# An antibody Fv against a helix-turn-helix protein

The surface covered by this antibody Fv was largely helical, with hydrophobic side chains lying among charged ones and a few loop residues alongside. It belonged to a DNA-binding helix-turn-helix protein from Bacillota, of which the sequence shown may be a single domain.

Target sequence: MYKNKALDGSNNICGKRIKKFRERLPEKTSQKQFSDMLQIAGLDVDKNAVQRIESGDRFVTDIELKIIARVLGVSYQELLD

Starting design: VH: QVQLQQSGPRLVRPSQTLSLTCAISGDSISTFGVKWNWIRQSPSRGLEWLGYTSLGSSGSNDYAVSVKSRITVNPDTSRNQFTLQLNSVTPEDTALYYCARREGPGVFFYWGQGTLVTVSS VL: QSALTQPASVSGSPGQSITISCTGTSSDVQYLNHISWYQQHPDKAPKVLLYYVYYRPSGVSSRFSGSKSGNTASLTISGLQAEDQADYHCSSAASENVMVFGGGTKLTVL

Modelled complex:
Amino acid sequence: MYKNKALDGSNNICGKRIKKFRERLPEKTSQKQFSDMLQIAGLDVDKNAVQRIESGDRFVTDIELKIIARVLGVSYQELLD
Amino acid sequence: QVQLQQSGPRLVRPSQTLSLTCAISGDSISTFGVKWNWIRQSPSRGLEWLGYTSLGSSGSNDYAVSVKSRITVNPDTSRNQFTLQLNSVTPEDTALYYCARREGPGVFFYWGQGTLVTVSS
Amino acid sequence: QSALTQPASVSGSPGQSITISCTGTSSDVQYLNHISWYQQHPDKAPKVLLYYVYYRPSGVSSRFSGSKSGNTASLTISGLQAEDQADYHCSSAASENVMVFGGGTKLTVL
């Protein structure tokens, strides 16, 4: 049962920013390649999890956000604005 | 295609300010998710990262400890370029200076052509 | 701030494989996934060969491969060719915003 959602009804507020930053990675890094980068950095997610994060369909914990920010090379504020 | 074109003087006197410019084409200095850097190269020190500016969703700068007291990297959005200022130069600042775009994974895909700057009397 | 250590020079014969090491300190392990490798020919700007340990940009030969074990990253060049004679640099993040380069390695093809 979901208790708290973003104002637009999404399960996260960072997904659109994550997508934009991923698309700026070299060679337009795919969601699959990005999931591989995240796994190397210690976040065990697959391509489908990346897709659901980016679409706002999946909650993102603060633990996950830290690793995502590090892999993308951006601040937490850049993901949460 | 992203291109970085450098300009600036090739000879600077000791104690003066070294100023270089990097003009950006095929991209915007305000581009989301990248950092605009200066790197120099000398026989004694190899490649040496100096600092960056970024405008993205929030501006930031950071600099190498070795030059932090003397360096400024500034964006110029109206001309789509960024500059290096290095104050109080000595002959040890003689080097080949590059500008470069840093991608999110911490990699430099795009480099300027290089500017050899000599600091001497 | 940690430095990246590379051998000053390596050499090999055409057709052979060589490996260039890049060793950091364990204090920066969380940033060692940001290892990238550059090839630099005389009078040219560095050109990226690998990033994020082993990702190869399009247009870079599959003869270049990368790996990491502990605090050491390795660039391997297989099927060595004359045009591979160049300087090779590794780089990594030293912190969230700060980058460092290794001292560089001169590769000679004999």
């Amino acid at each position: 049962m979901y208790k708290n959602k973003a104002l637009d009804g999404s399960n996260n507020i960072c997904g659109k920013r994550i997508k934009k930053f991923r698309e700026r990675l070299p060679e337009k890094t795919s969601q699959k390649q990005f999931s591989d980068m995240l796994q190397i950095a210690g976040l065990d997610v697959d391509k489908n999890a990346v897709q659901r994060i980016e679409s706002g369909d999946r909650f993102v914990t603060d633990i996950e956000l830290k690793i995502i920010a590090r892999v993308l090379g951006v601040s937490y504020q850049e993901l949460l604005d | 295609q992203v291109q970085l074109q450098q300009s600036g003087p090739r000879l600077v006197r000791p104690s003066q300010t070294l100023s270089l410019t990097c003009a950006i084409s095929g991209d915007s200095i305000s581009t989301f998710g990248v950092k605009w850097n200066w790197i120099r190269q000398s026989p004694s020190r190899g490649l040496e990262w100096l600092g960056y500016t970024s405008l993205g969703s929030s501006g930031s700068n950071d600099y190498a400890v070795s030059v932090k007291s003397r360096i400024t990297v500034n964006p110029d959005t109206s001309r789509n370029q960024f500059t290096l200022q290095l104050n109080s130069v000595t002959p040890e600042d003689t080097a080949l200076y590059y500008c470069a775009r840093r991608e999110g994974p911490g990699v430099f895909f795009y480099w300027g052509q290089g500017t050899l700057v000599t600091v001497s009397s | 701030q940690s430095a990246l250590t590379q051998p000053a020079s390596v050499s090999g014969s055409p057709g052979q494989s060589i490996t260039i090491s890049c060793t950091g300190t364990s204090s920066d392990v969380q940033y060692l996934n940001h290892i990238s490798w550059y090839q630099q020919h005389p009078d040219k700007a560095p050109k990226v060969l690998l990033y994020y340990v082993y990702y190869r940009p399009s247009g870079v030969s599959s003869r270049f491969s990368g790996s990491k074990s502990g605090n050491t990253a390795s660039l391997t060049i297989s099927g060595l060719q004359a045009e591979d004679q160049a300087d090779y640099h590794c780089s990594s993040a030293a912190s969230e915003n700060v980058m460092v380069f290794g001292g560089g390695t001169k590769l000679t093809v004999l």

The target presented the basic residues R17, K20 and R24 around F21, a loop of L25, P26 and E27, and a helical face bearing Q33, M37 and I40. R70, G73 and E78 lay further along the chain. Below, binder residues carry the prefix VH or VL and unprefixed residues are the target's; numbering is sequential along each chain and follows no antibody scheme.

Nothing was assayed: all structures and effects on binding were a model's predictions. Each round compared a substitution with the reference, the best design up to that point.

## VL CDR2 and the helical face

Round 1 tested VL Y55N on the starting design, where the tyrosine lay against M37 and hydrogen-bonded to the backbone of Q33. Swapped into the reference, the substitution was predicted to impair binding severely, and it was not kept. The variant could not be placed reliably on the target. Asparagine probably lacked the reach and surface to stand in for the ring.

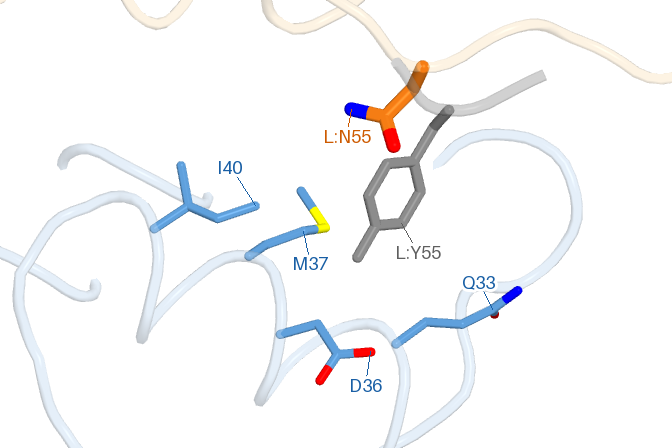
VL Y55N is shown near Q33, D36, M37 and I40, with the old side chain gray, the new one orange and target residues blue. Throughout, dashed lines are the polar contacts of just the one model drawn; the discussion ignores those that don't recur across predictions.

Round 2, VL Y52W, replaced a tyrosine that covered M37 and I40 and hydrogen-bonded to the M37 backbone. In silico, it lowered affinity, so the tyrosine stayed. No dependable structure emerged, but tryptophan is bulkier and has no hydroxyl, and either difference may have spoiled the fit.

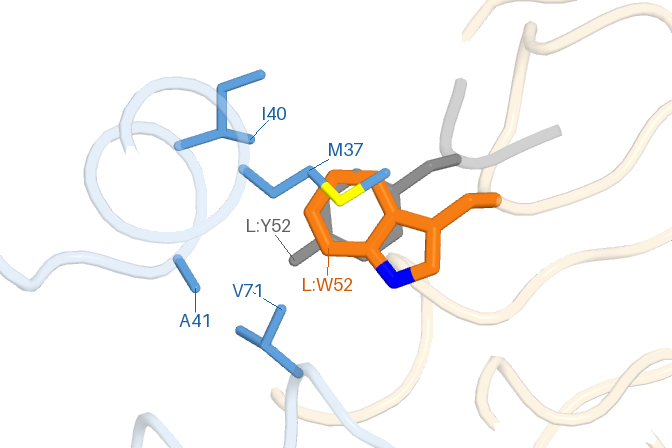
VL Y52W is shown with M37, I40, A41 and V71.

## The surrounding loops and charged residues

In round 3, VH S57R changed a CDR2 serine that only grazed R17 and E78. With arginine engineered in, the binder was expected to be a far looser partner, and the variant was dropped. Its binding geometry was unresolved; crowding or repulsion from R17 may have outweighed any attraction to E78.

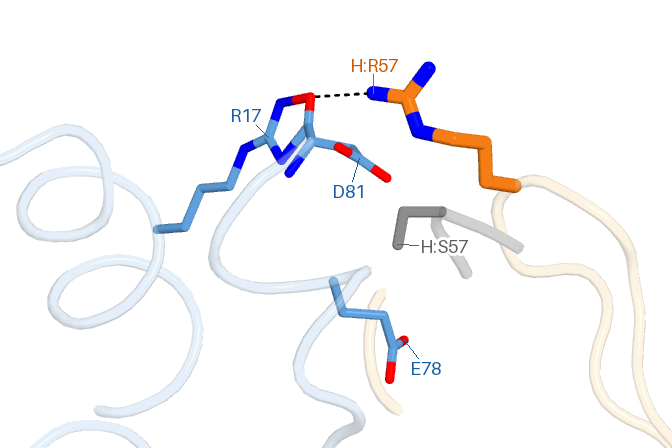
VH S57R is shown with R17, E78 and D81.

Round 4 examined VH F109D, at a CDR3 phenylalanine resting on P26. The prediction was reduced binding, and the reference stood. The new contacts were uncertain, but aromatic rings stack well on proline, and a small, charged aspartate was presumably a poor replacement.

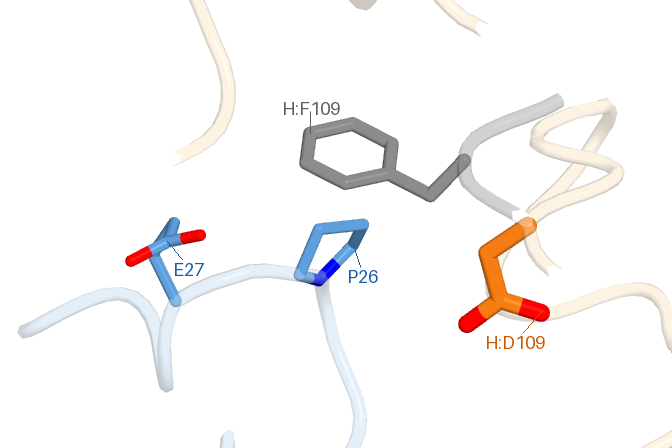
VH F109D is shown with P26 and E27.

Round 5 made VL Y31Q in CDR1, where the tyrosine leaned on R70. In this variant, the binder's modelled hold on the target was about the same, and the reference was retained. Glutamine merely brushed R70, which suggested that the ring's packing had contributed little.

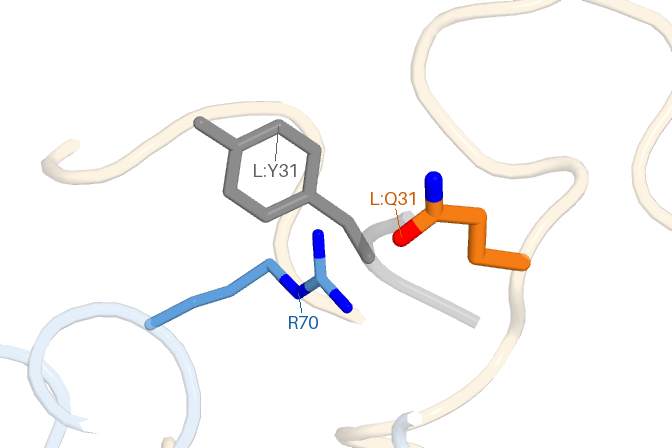
VL Y31Q is shown with R70, the old binder superimposed on the new pose.

Round 6, VL S58Y, altered a CDR2 serine hydrogen-bonded to E27. Placed in the reference, it impaired computed binding and was set aside. The model settled on no clear arrangement. Tyrosine also has a hydroxyl, but perhaps carried it too far out on too large a side chain.

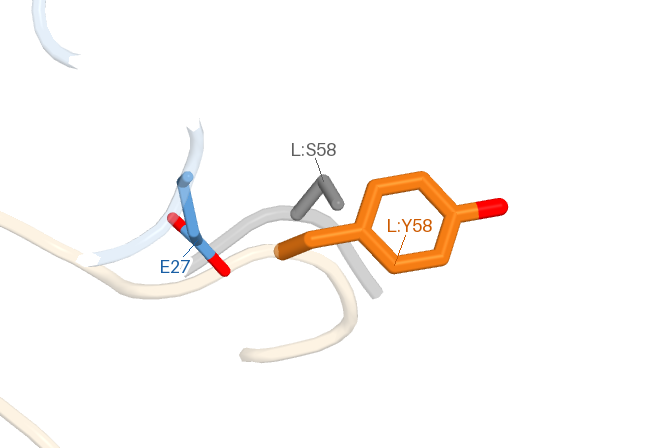
VL S58Y is shown with E27.

In round 7, VH D27Q replaced a CDR1 aspartate that formed a salt bridge with R24. By computation, affinity fell, and the aspartate remained. Loss of the charge pairing was a plausible cause, although there was no trustworthy structure to confirm it.

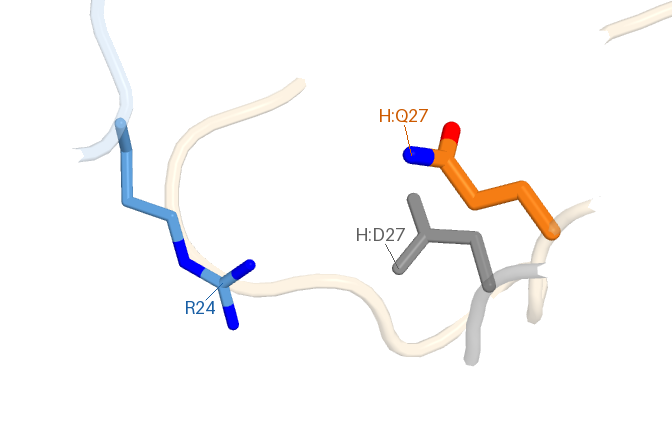
VH D27Q is shown with R24.

Round 8 tried VL S58I, again at the serine bonded to E27. Built with isoleucine, the binder was predicted to be a looser partner, so the serine stayed. This complex was also poorly defined. Together with round 6, the result suggested that a small polar residue suited the position better than a bulky one.

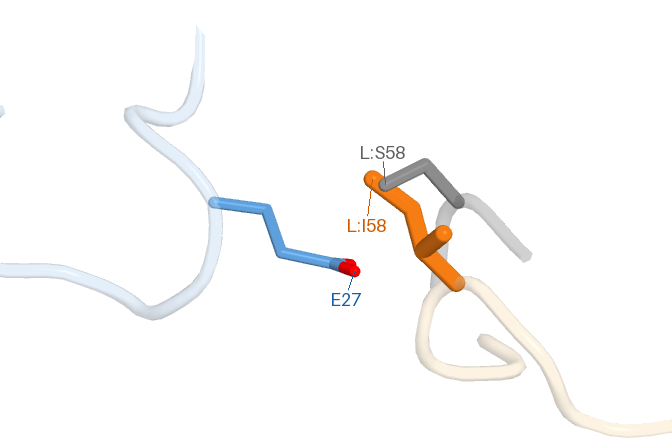
VL S58I is shown with E27.

## VH CDR1 and the basic helix

Round 9 examined VH F32E, at a phenylalanine lying against R17, K20 and F21. The prediction was greatly enhanced binding, and the variant became the reference. Glutamate formed a salt bridge with K20, kept contact with F21 and made a backbone hydrogen bond with R24. A close approach between the like charges of VH R101 and R24 also disappeared. An acid probably complemented this basic patch much better than a neutral ring had.

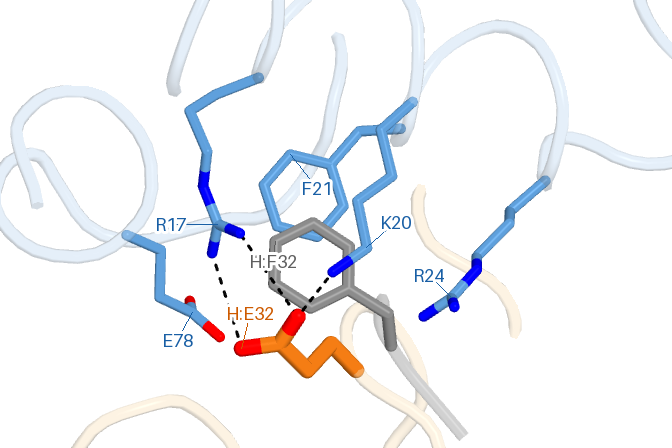
VH F32E is shown with R17, K20, F21, R24 and E78.

## The VL tyrosines beside P26 and Q33

Round 10 made VL Y51E at a framework tyrosine that, in the new reference, sat against P26 and hydrogen-bonded to its backbone. In this variant, the predicted hold was far weaker, and the tyrosine was kept. No reliable placement was found. The substitution probably removed ring packing on the proline and may have brought a repelling charge near E27.

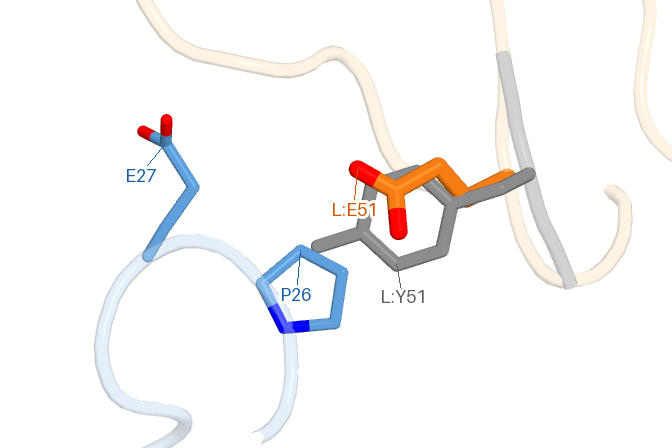
VL Y51E is shown with P26 and E27, the variant superimposed on the earlier design's pose.

Round 11 repeated VL Y55N in the reference that carried VH E32. Here the tyrosine contacted Q33 and M37 and still bonded to the Q33 backbone. Swapped in, asparagine again sharply impaired predicted binding and was discarded. It scarcely reached Q33 or M37, and VL Y52 lost its hydrogen bond to the M37 backbone, so the ring may also have steadied its neighbor.

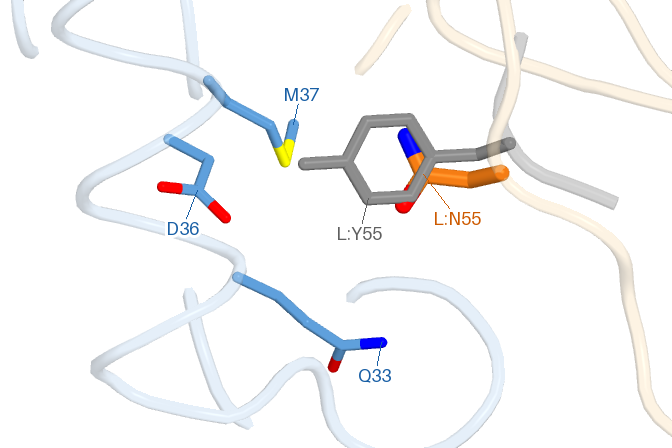
VL Y55N is shown with Q33, D36 and M37.

## The stretch from R70 to E78

Round 12, VL Q30E, changed a CDR1 glutamine that lay alongside R70. In silico, it raised affinity, and it joined VH F32E in the reference. Glutamate formed a salt bridge with R70. Because the old and new side chains are nearly identical in shape, the added charge was the likely reason.

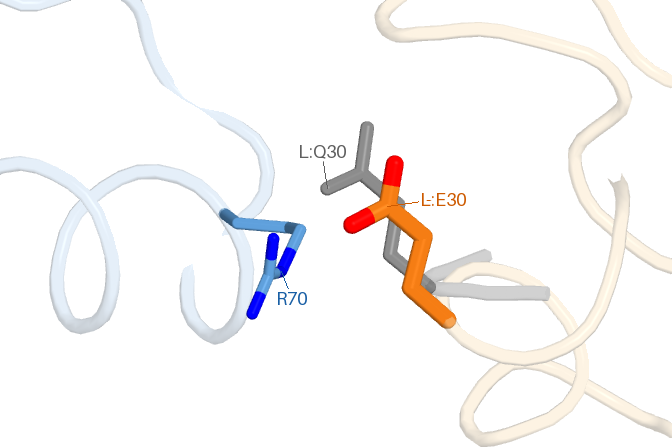
VL Q30E is shown with R70.

In round 13, VH S54Y replaced a CDR2 serine that had no consistent contact with the target. With tyrosine engineered in, the binder was expected to be a tighter partner, and the substitution was carried forward. The tyrosine lay against E78 and hydrogen-bonded to it, while VH S57 gained packing with E78 and VL Y51 a hydrogen bond to Q33. The longer side chain apparently bridged a gap, outweighing a new approach of VH E32 to the similarly charged E78.

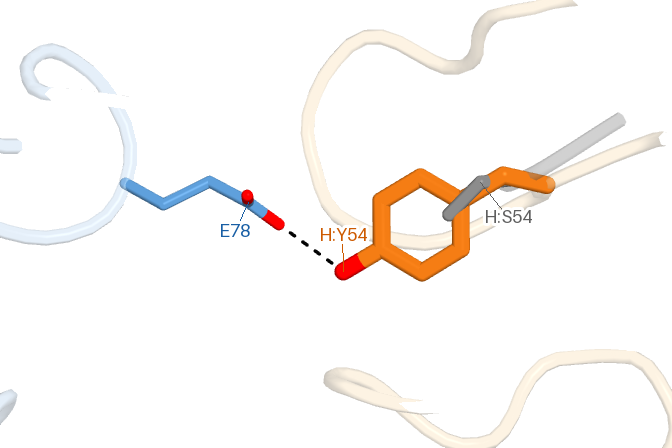
VH S54Y is shown with E78.

Round 14 examined VH Y54R, replacing the tyrosine that now touched and bonded to E78. The prediction was reduced binding, and tyrosine stayed. Arginine did form a salt bridge with E78, but the VH S57 packing and the bond from VL Y51 to Q33 were lost. The charge pair seemingly could not repay the loss of the ring and those contacts.

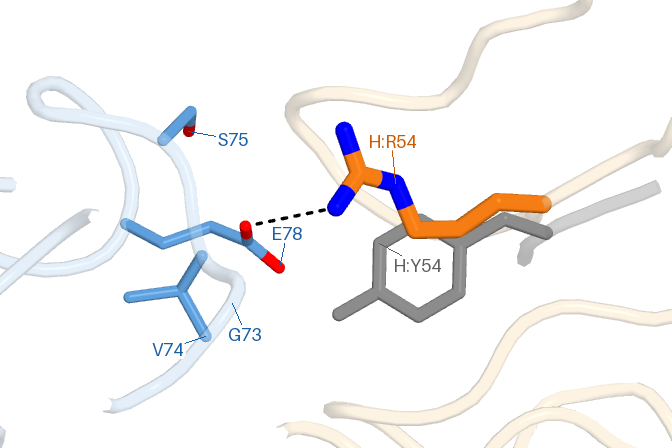
VH Y54R is shown with G73, V74, S75 and E78.

## The junction of VL framework and CDR2

Round 15 made VL Y52L, at the tyrosine that covered M37 and I40 and bonded to the M37 backbone. In this variant, the computed hold was far weaker, and the reference stood. Leucine retained only the M37 packing; VH P105 parted from P26 and M37, and VL N33 from I40. New contacts of VH S57 with E78, VL H34 with R70 and VL Y51 with M37 did not compensate. Since tryptophan had also fared worse, the site probably favored tyrosine's particular combination of shape and hydroxyl.

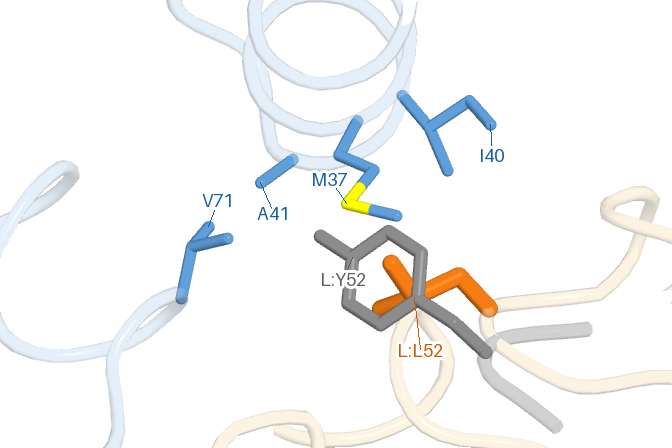
VL Y52L is shown with M37, I40, A41 and V71.

Round 16, VL Y51T, replaced the framework tyrosine that now rested on P26 and hydrogen-bonded to Q33. Introduced into the reference, it greatly impaired modelled binding and was not adopted. The structure was uncertain, but threonine, like glutamate before it, probably could not replace the ring against the proline.

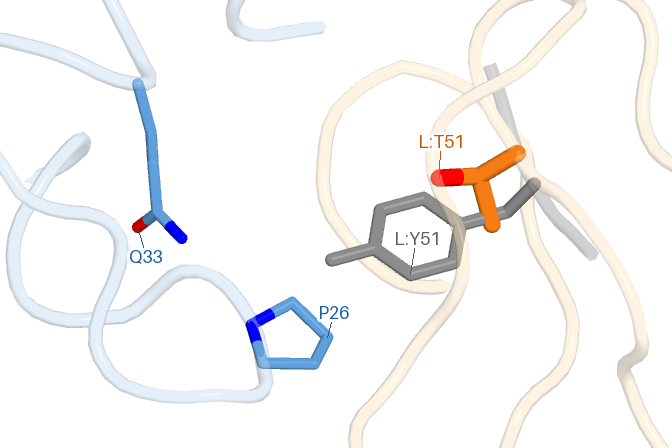
VL Y51T is shown with P26 and Q33.

## What the target wanted from a binder

The best design of the series carried VH F32E + VH S54Y + VL Q30E. Its predicted binding was far better than that of the starting design, and its interface was modelled with confidence.

Final design: VH: QVQLQQSGPRLVRPSQTLSLTCAISGDSISTEGVKWNWIRQSPSRGLEWLGYTYLGSSGSNDYAVSVKSRITVNPDTSRNQFTLQLNSVTPEDTALYYCARREGPGVFFYWGQGTLVTVSS VL: QSALTQPASVSGSPGQSITISCTGTSSDVEYLNHISWYQQHPDKAPKVLLYYVYYRPSGVSSRFSGSKSGNTASLTISGLQAEDQADYHCSSAASENVMVFGGGTKLTVL

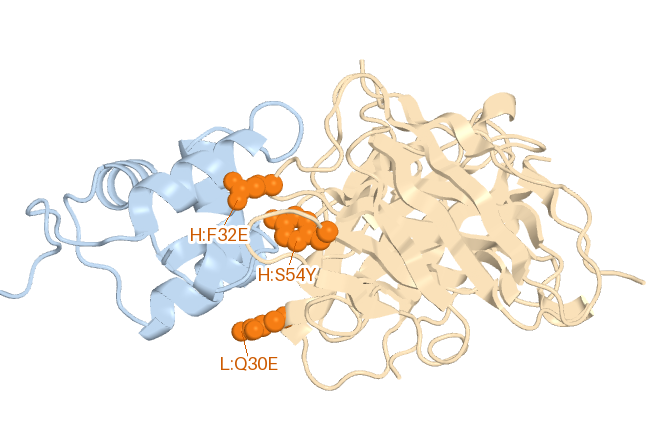
The whole final complex is shown with the target pale blue, the binder pale orange and the side chains that differ from the start as orange spheres.

The predictions favored acids opposite the target's basic residues: VH E32, which paired with R17 and K20 in the final model, and VL E30 against R70. VH D27 was also preferred to glutamine, although its salt bridge with R24 was not among the final contacts. Beside E78, tyrosine at VH 54 did better than either serine or arginine.

Elsewhere they favored aromatic rings, with VL Y51 and VH F109 on P26, VL Y52 on M37 and I40, and VL Y55 on Q33 and M37. The small, polar VL S58 suited E27, while VL 31 tolerated glutamine. The predictions argued against smaller or acidic replacements for those rings, tryptophan at VL 52, bulk at VL 58 and arginine at VH 57.